# Editing a minibinder against a DUF1284 protein

The target is a DUF1284 domain-containing protein from Faecalibacillus.

Target sequence: MNIKITPYHLFCIIKKYGENIELFHPDLKKQNDYYFVANSIIYRDIKFIAFTISEDDICKPCVYNEDNLCKVRDESYKNINKIIFDKLELVENNFYDFNYIIQLLQRKINFKMINECYYSCSINEKRKILRNMENGLNKLMNKQ

Starting binder: MLTEEERKALRKLKFALFEAMAGSAKVKENDDDDEDEGSKRYAFSLEQKRLIVFFFFLERGKSYDEAKKKAESFK

All structures here are computer models, so every effect on binding is a prediction, not a measurement.

## Trial 1

What do the binder loop edits Asp36→Lys/Lys40→Thr/Phe44→Gln do to the starting design?

Prediction: The variant binds more weakly. Phe44 rests against target His25, and glutamine gives up that contact, while Lys36 and Thr40 add almost nothing. Binder Phe57 also leaves target Tyr43, so lost aromatic packing may be the cost.

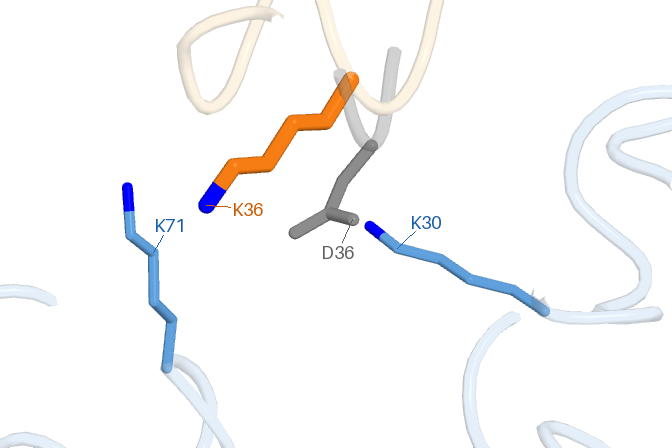
Asp36→Lys near target Lys30 and Lys71, with the old side chain gray, the new one orange and target residues blue. Only one of the repeated predictions is pictured each time, with dashes for its possible hydrogen bonds; the description keeps to bonds found in a majority of the models.

## Trial 2

How does the binder fare with Glu37→Trp/Tyr42→Trp/Phe74→Glu, all in loops?

Prediction: Affinity decreases sharply, and no reliable complex emerges. The original residues touch target Cys12 and Tyr34, Leu28, and Leu23, respectively. The tryptophans may be too bulky, and glutamate is a poor partner for a greasy leucine.

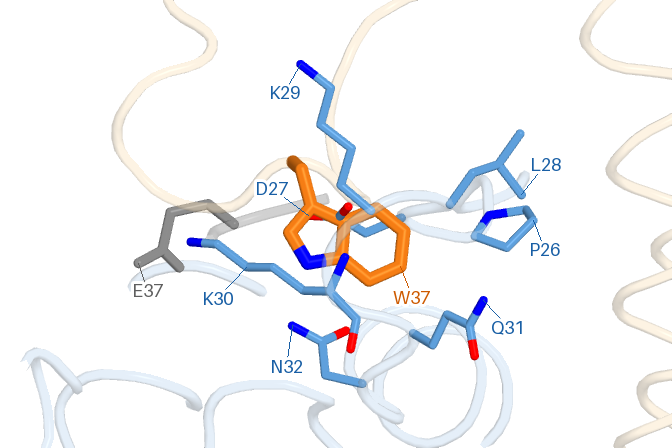
Glu37→Trp beside the target loop from Pro26 to Asn32.

## Trial 3

What follows from Arg41→Leu/Phe56→Trp/Phe74→Ser?

Prediction: The edits greatly diminish binding, leaving the binder's placement uncertain. Phe56, on binder helix 2, sits against target Phe36, Asn39, Ser40 and Tyr43, where a double ring may not fit. Ser74 also removes a ring that covers target Leu23.

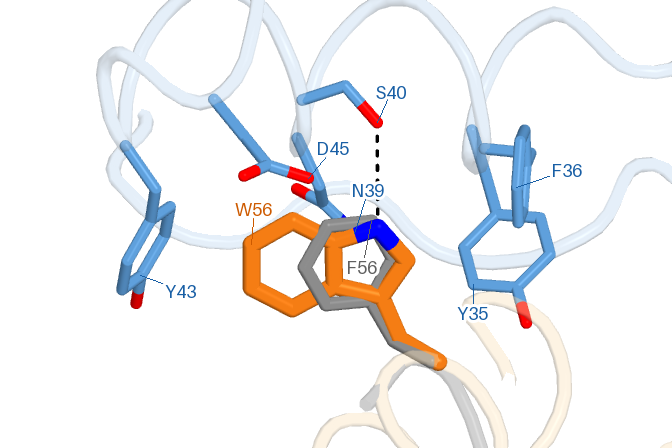
Phe56→Trp beside target Phe36, Asn39, Ser40 and Tyr43.

## Trial 4

Where does Phe18→Leu/Arg41→Gln/Phe56→His take the design?

Prediction: It binds more tightly and becomes the running best. Loop residue Arg41 has no lasting contact, whereas glutamine lies against target Ile21 and His25 and hydrogen-bonds to the backbone of Leu23 and His25. His56 keeps phenylalanine's partners, and its polar ring plausibly suits target Asn39 and Ser40. Leu18, on helix 1, lets go of target Tyr35 but holds Pro26 and Leu28. The edits share the credit.

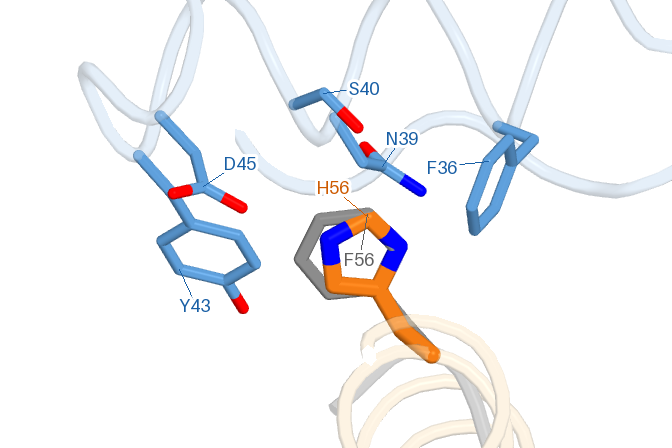
Phe56→His beside target Phe36, Asn39, Ser40 and Tyr43.

## Trial 5

What happens when helix 1 and a loop change through Arg7→Leu/Arg11→Glu/Phe15→Leu/Glu37→Met?

Prediction: Affinity decreases steeply. Both arginines form salt bridges with target Asp33, which leucine cannot do and glutamate would repel. Phe15 covers target Pro26, Leu28 and Gln31, but Leu15 holds none of them. Met37 packing against target Tyr8 and His9 seems small compensation.

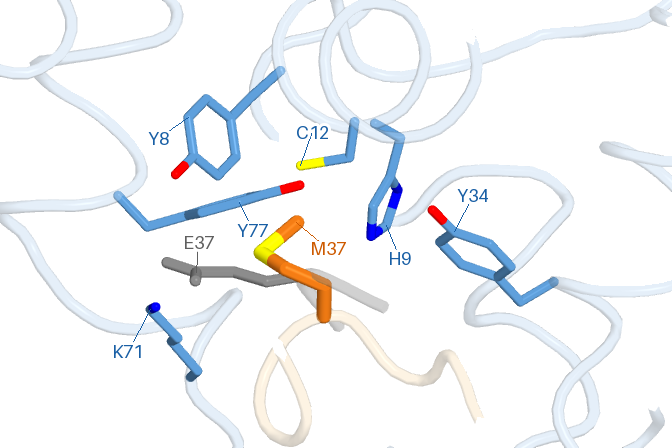
Glu37→Met near target Tyr8, His9 and Cys12.

## Trial 6

How does Lys14→Ser/Asp31→Thr/Ile52→Leu compare with the running best?

Prediction: These edits boost binding and are carried forward. Ser14 forfeits lysine's hydrogen bond to target Tyr35, and binder Phe15 now leans on that tyrosine. Leu52 retains only target Leu23 among isoleucine's partners, and position 31 stays off the interface. Binder Arg11 gains a backbone hydrogen bond to target Asn32, while binder Gln41 loses its own bonds. These mixed contacts do not clearly explain the gain.

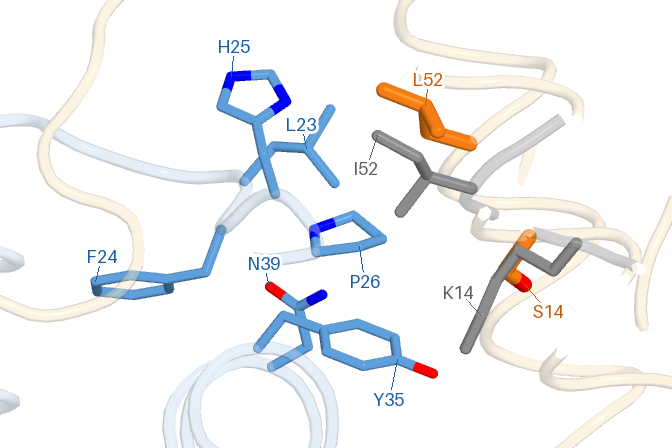
Ile52→Leu and Lys14→Ser with target Leu23, His25, Pro26 and Tyr35.

## Trial 7

What is the effect of Phe15→Gln/Glu35→Ile/Phe44→Val?

Prediction: The set is strongly unfavorable, with no dependable binding mode. Binder positions 35 and 44 contribute little contact in the running best. Phe15, however, spans target Pro26, Leu28, Gln31 and Tyr35, so replacing its ring with a polar amide is the likeliest cause.

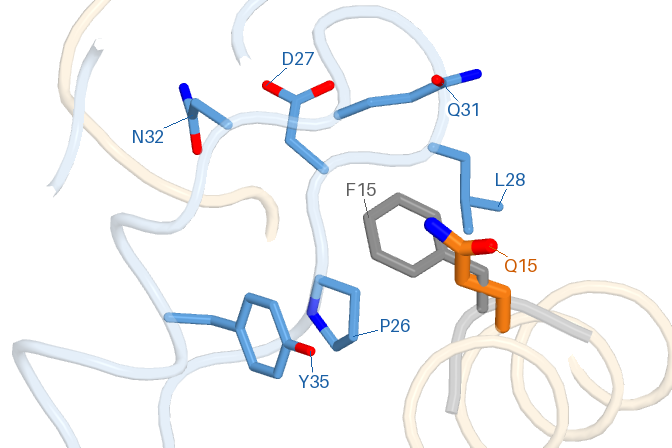
Phe15→Gln beside target Pro26, Leu28, Gln31 and Tyr35.

## Trial 8

What comes of Asp33→Glu/Asp36→Glu/Leu52→Asn in the binder?

Prediction: Binding is much weaker, and the model cannot place the binder with confidence. The loop edits conserve charge at positions with no firm contact. Suspicion therefore falls on Asn52, which puts a polar group where leucine meets target Leu23.

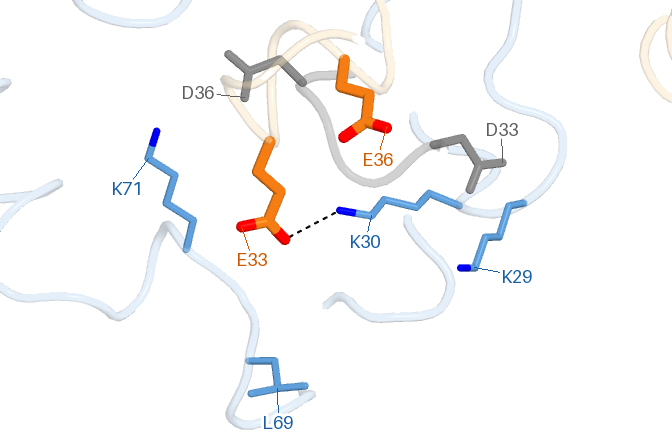
Asp36→Glu and Asp33→Glu near target Lys29, Lys30 and Lys71.

## Trial 9

How do the binder's helices respond to Glu19→Ala/Ser24→Thr/Arg60→Ala?

Prediction: Affinity is essentially unchanged, and the running best stands. Ala19 still touches target Leu28, and position 24 stays clear of the target. Ala60 keeps target Phe36 but loses Met1 and the salt bridge to Asp45, suggesting that this ion pair contributes little.

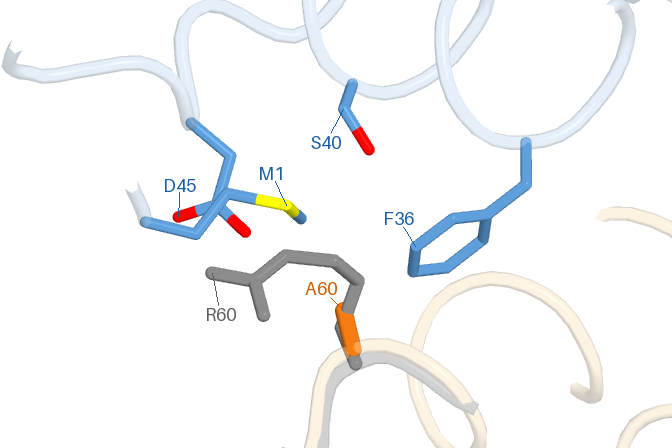
Arg60→Ala with target Met1, Phe36 and Asp45.

## Trial 10

What does Lys40→Arg/Val53→Pro/Phe74→Met do?

Prediction: It diminishes binding severely, and the complex becomes uncertain. Val53 contacts target Leu23 from within helix 2, which proline, lacking a backbone NH, probably distorts. Met74 also removes the ring lying against target Glu22 and Leu23.

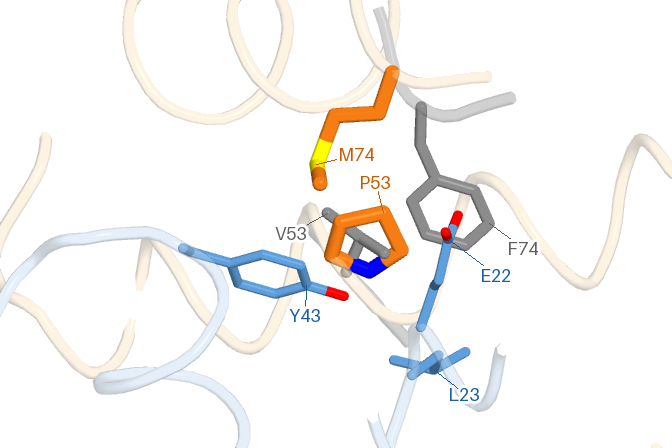
Phe74→Met and Val53→Pro near target Glu22, Leu23 and Tyr43.

## Trial 11

How does helix 2 fare with Leu52→Tyr/Phe57→Leu/Glu59→Gln?

Prediction: The variant binds far more weakly. Tyr52 reaches beyond target Leu23 to His25 and Pro26 and hydrogen-bonds to the Phe24 backbone, while Gln59 preserves glutamate's contacts with target Tyr35 and Phe36. But Leu57 loses target Tyr43, and binder His56 slips off target Ser40. The large tyrosine may disturb the helix's seating despite its added contacts.

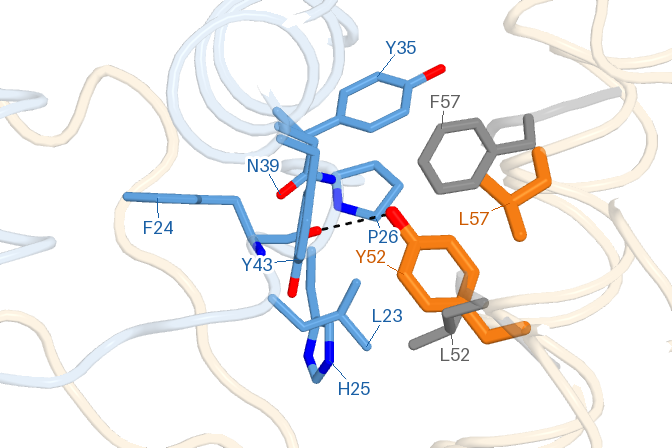
Leu52→Tyr and Phe57→Leu with target Leu23 to Pro26 and Tyr43.

## Trial 12

What results from Gly38→Gln/Lys49→Leu/Lys62→Tyr?

Prediction: Affinity decreases greatly, and the binder shifts position. Leu49, on helix 2, keeps target Leu23 and adds Pro26, while the two loop edits make little contact. Binder Arg7 loses target Asp33 and Phe36, and binder Phe15 loses target Pro26. The shift appears to cost helix 1 more than is gained elsewhere.

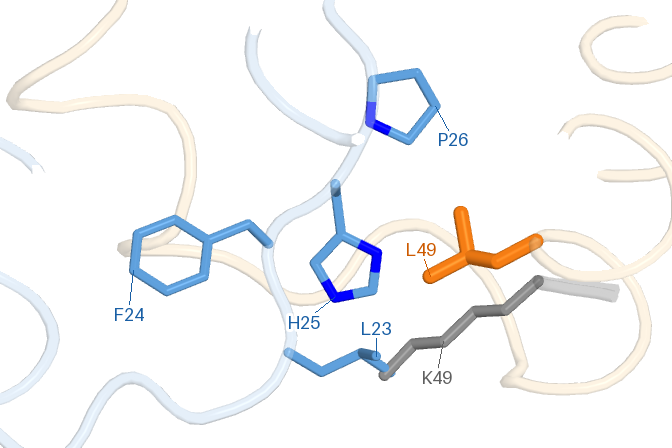
Lys49→Leu beside target Leu23, Phe24, His25 and Pro26.

## Trial 13

How does the binder take Arg11→His/Phe15→Tyr/Gln41→Trp/His56→Ser?

Prediction: The combination is highly unfavorable. Tyr15 keeps phenylalanine's partners, and Trp41 spreads over target Ile21, Phe24 and His25. However, His11 trades the salt bridge with target Asp33 for a hydrogen bond to Tyr35, and binder Arg7 loses Asp33 too. Ser56 retains only target Asn39, through a hydrogen bond. Lost charge pairing and ring packing probably outweigh the additions.

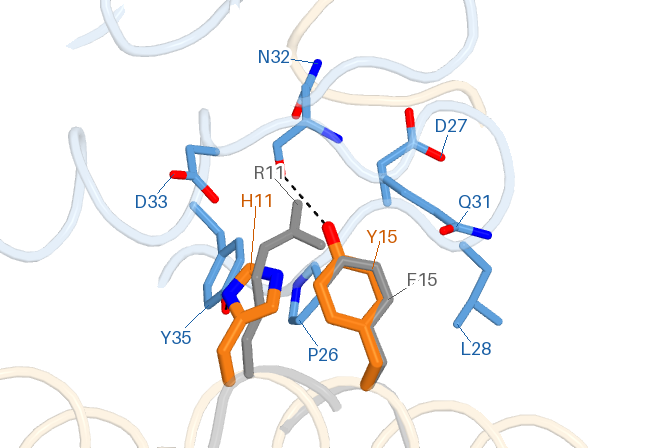
Phe15→Tyr and Arg11→His with target Pro26, Leu28, Asp33 and Tyr35.

## Trial 14

What changes with Arg11→Lys/Glu35→Gln/Ser39→Gly/Lys49→Asn?

Prediction: Affinity increases, making this the running best. Lys11 preserves the salt bridge to target Asp33 and the hydrogen bond to the Gln31 backbone. Asn49 keeps target Leu23 and adds a hydrogen bond to His25. In the loop, Gln35 gains a backbone hydrogen bond with target Lys71, and binder Asp36 pairs with target Lys16, perhaps helped by the flexible Gly39. No single edit is isolated.

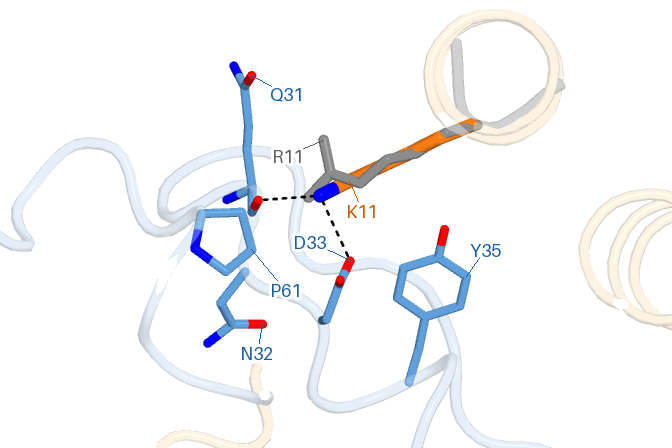
Arg11→Lys beside target Gln31, Asn32, Asp33 and Pro61.

## Trial 15

What does Leu18→Asp/Glu37→Phe/Phe74→Val bring?

Prediction: Binding weakens drastically, with no trustworthy arrangement of the two chains. Asp18 puts a charge where leucine meets the nonpolar target Pro26 and Leu28. Phe37 replaces an acid beside target Lys71, and Val74 shrinks the cover over target Leu23. Any of these could be responsible.

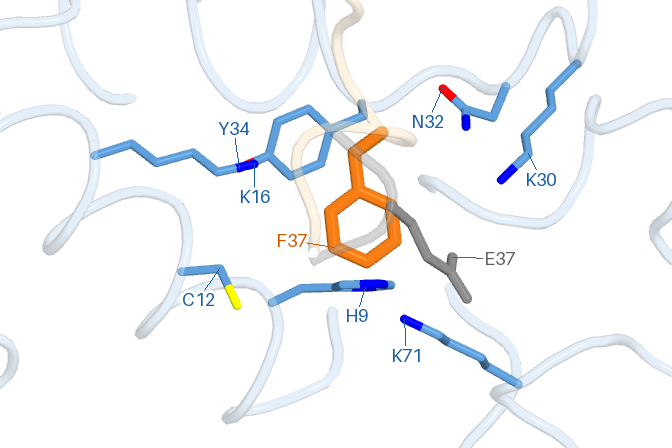
Glu37→Phe near target Lys30, Asn32, Tyr34 and Lys71.

## Trial 16

How does Glu29→Pro/Asp36→Gly/Arg60→Leu compare?

Prediction: The set is about neutral and is not kept. Gly36 swaps the salt bridge with target Lys16 for a backbone hydrogen bond with Lys30, and position 29 stays off the target. Leu60 lies against target Met1, Phe36 and Asp45 without arginine's ion pair. Neither salt bridge appears essential.

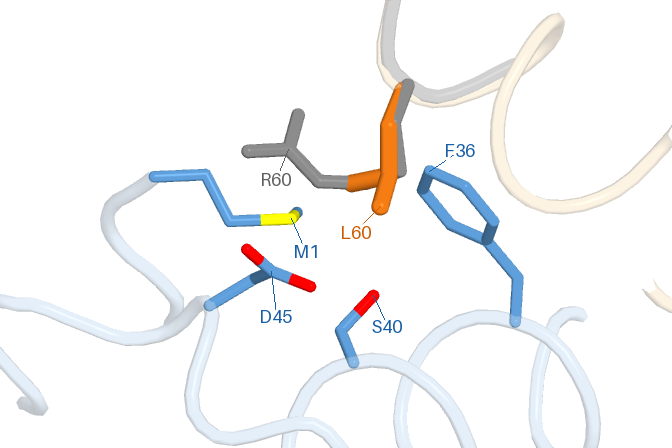
Arg60→Leu with target Met1, Phe36 and Asp45.

## Trial 17

What is the outcome of Gly23→Lys/Asp36→Gly/Glu59→Arg?

Prediction: The design binds much more weakly. Gly36 is tolerated in trial 16, and Lys23 only grazes target Leu28, which points toward Arg59. It gives up glutamate's hydrogen bond to target Tyr35 and pairs with target Asp33, while binder Arg7 loses Asp33, Tyr35 and Phe36. The two arginines may compete for one site.

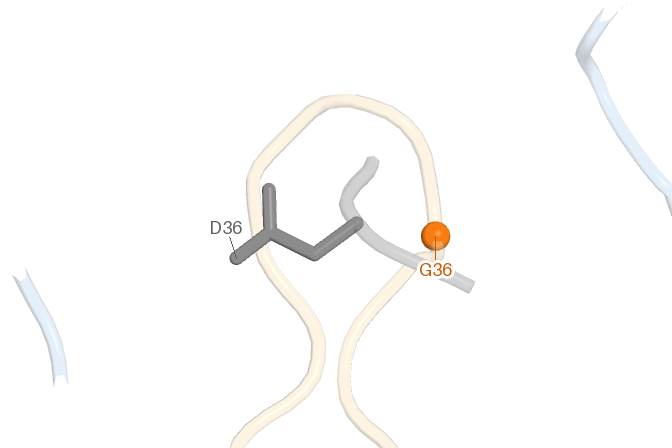
Asp36→Gly, with no target residue near enough to be drawn.

## The overall best

The design from trial 14 combines the edits of trials 4, 6 and 14. It is predicted to bind far more tightly than the start, with a confidently modelled interface.

Final binder: MLTEEERKALKKLSFALLEAMAGSAKVKENTDDDQDEGGKQYAFSLEQNRLLVFFHFLERGKSYDEAKKKAESFK

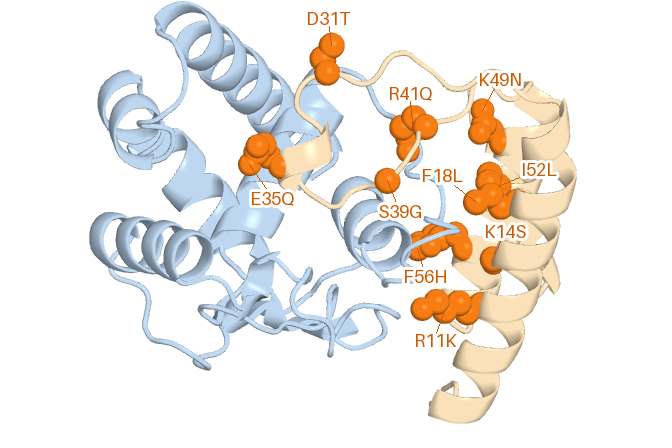
The final complex, with the target pale blue, the binder pale orange and side chains that differ from the start as orange spheres.

## What this target wants

Because the edits come in groups, preferences at single positions are inferences. On helix 1, the predictions favor positive side chains at binder positions 7 and 11, facing target Asp33. They also favor phenylalanine at 15 and a nonpolar residue such as leucine at 18, over target Pro26 and Leu28.

Around target Leu23, they favor medium-sized aliphatic residues at binder 52 and 53 and phenylalanine at 74. Amides at binder 41 and 49 supply hydrogen bonds around target His25. Along the target helix from Tyr35 to Tyr43, the preferred binder residues are histidine at 56, phenylalanine at 57 and glutamate at 59. Binder position 60 tolerates alanine or leucine.

The predictions argue against proline within helix 2, polar side chains at binder 52, an acid at 11 or 18, large nonpolar residues at 37, and arginine at 59. Above all, they disfavor edits that win new contacts while pulling helix 1 away from target Asp33.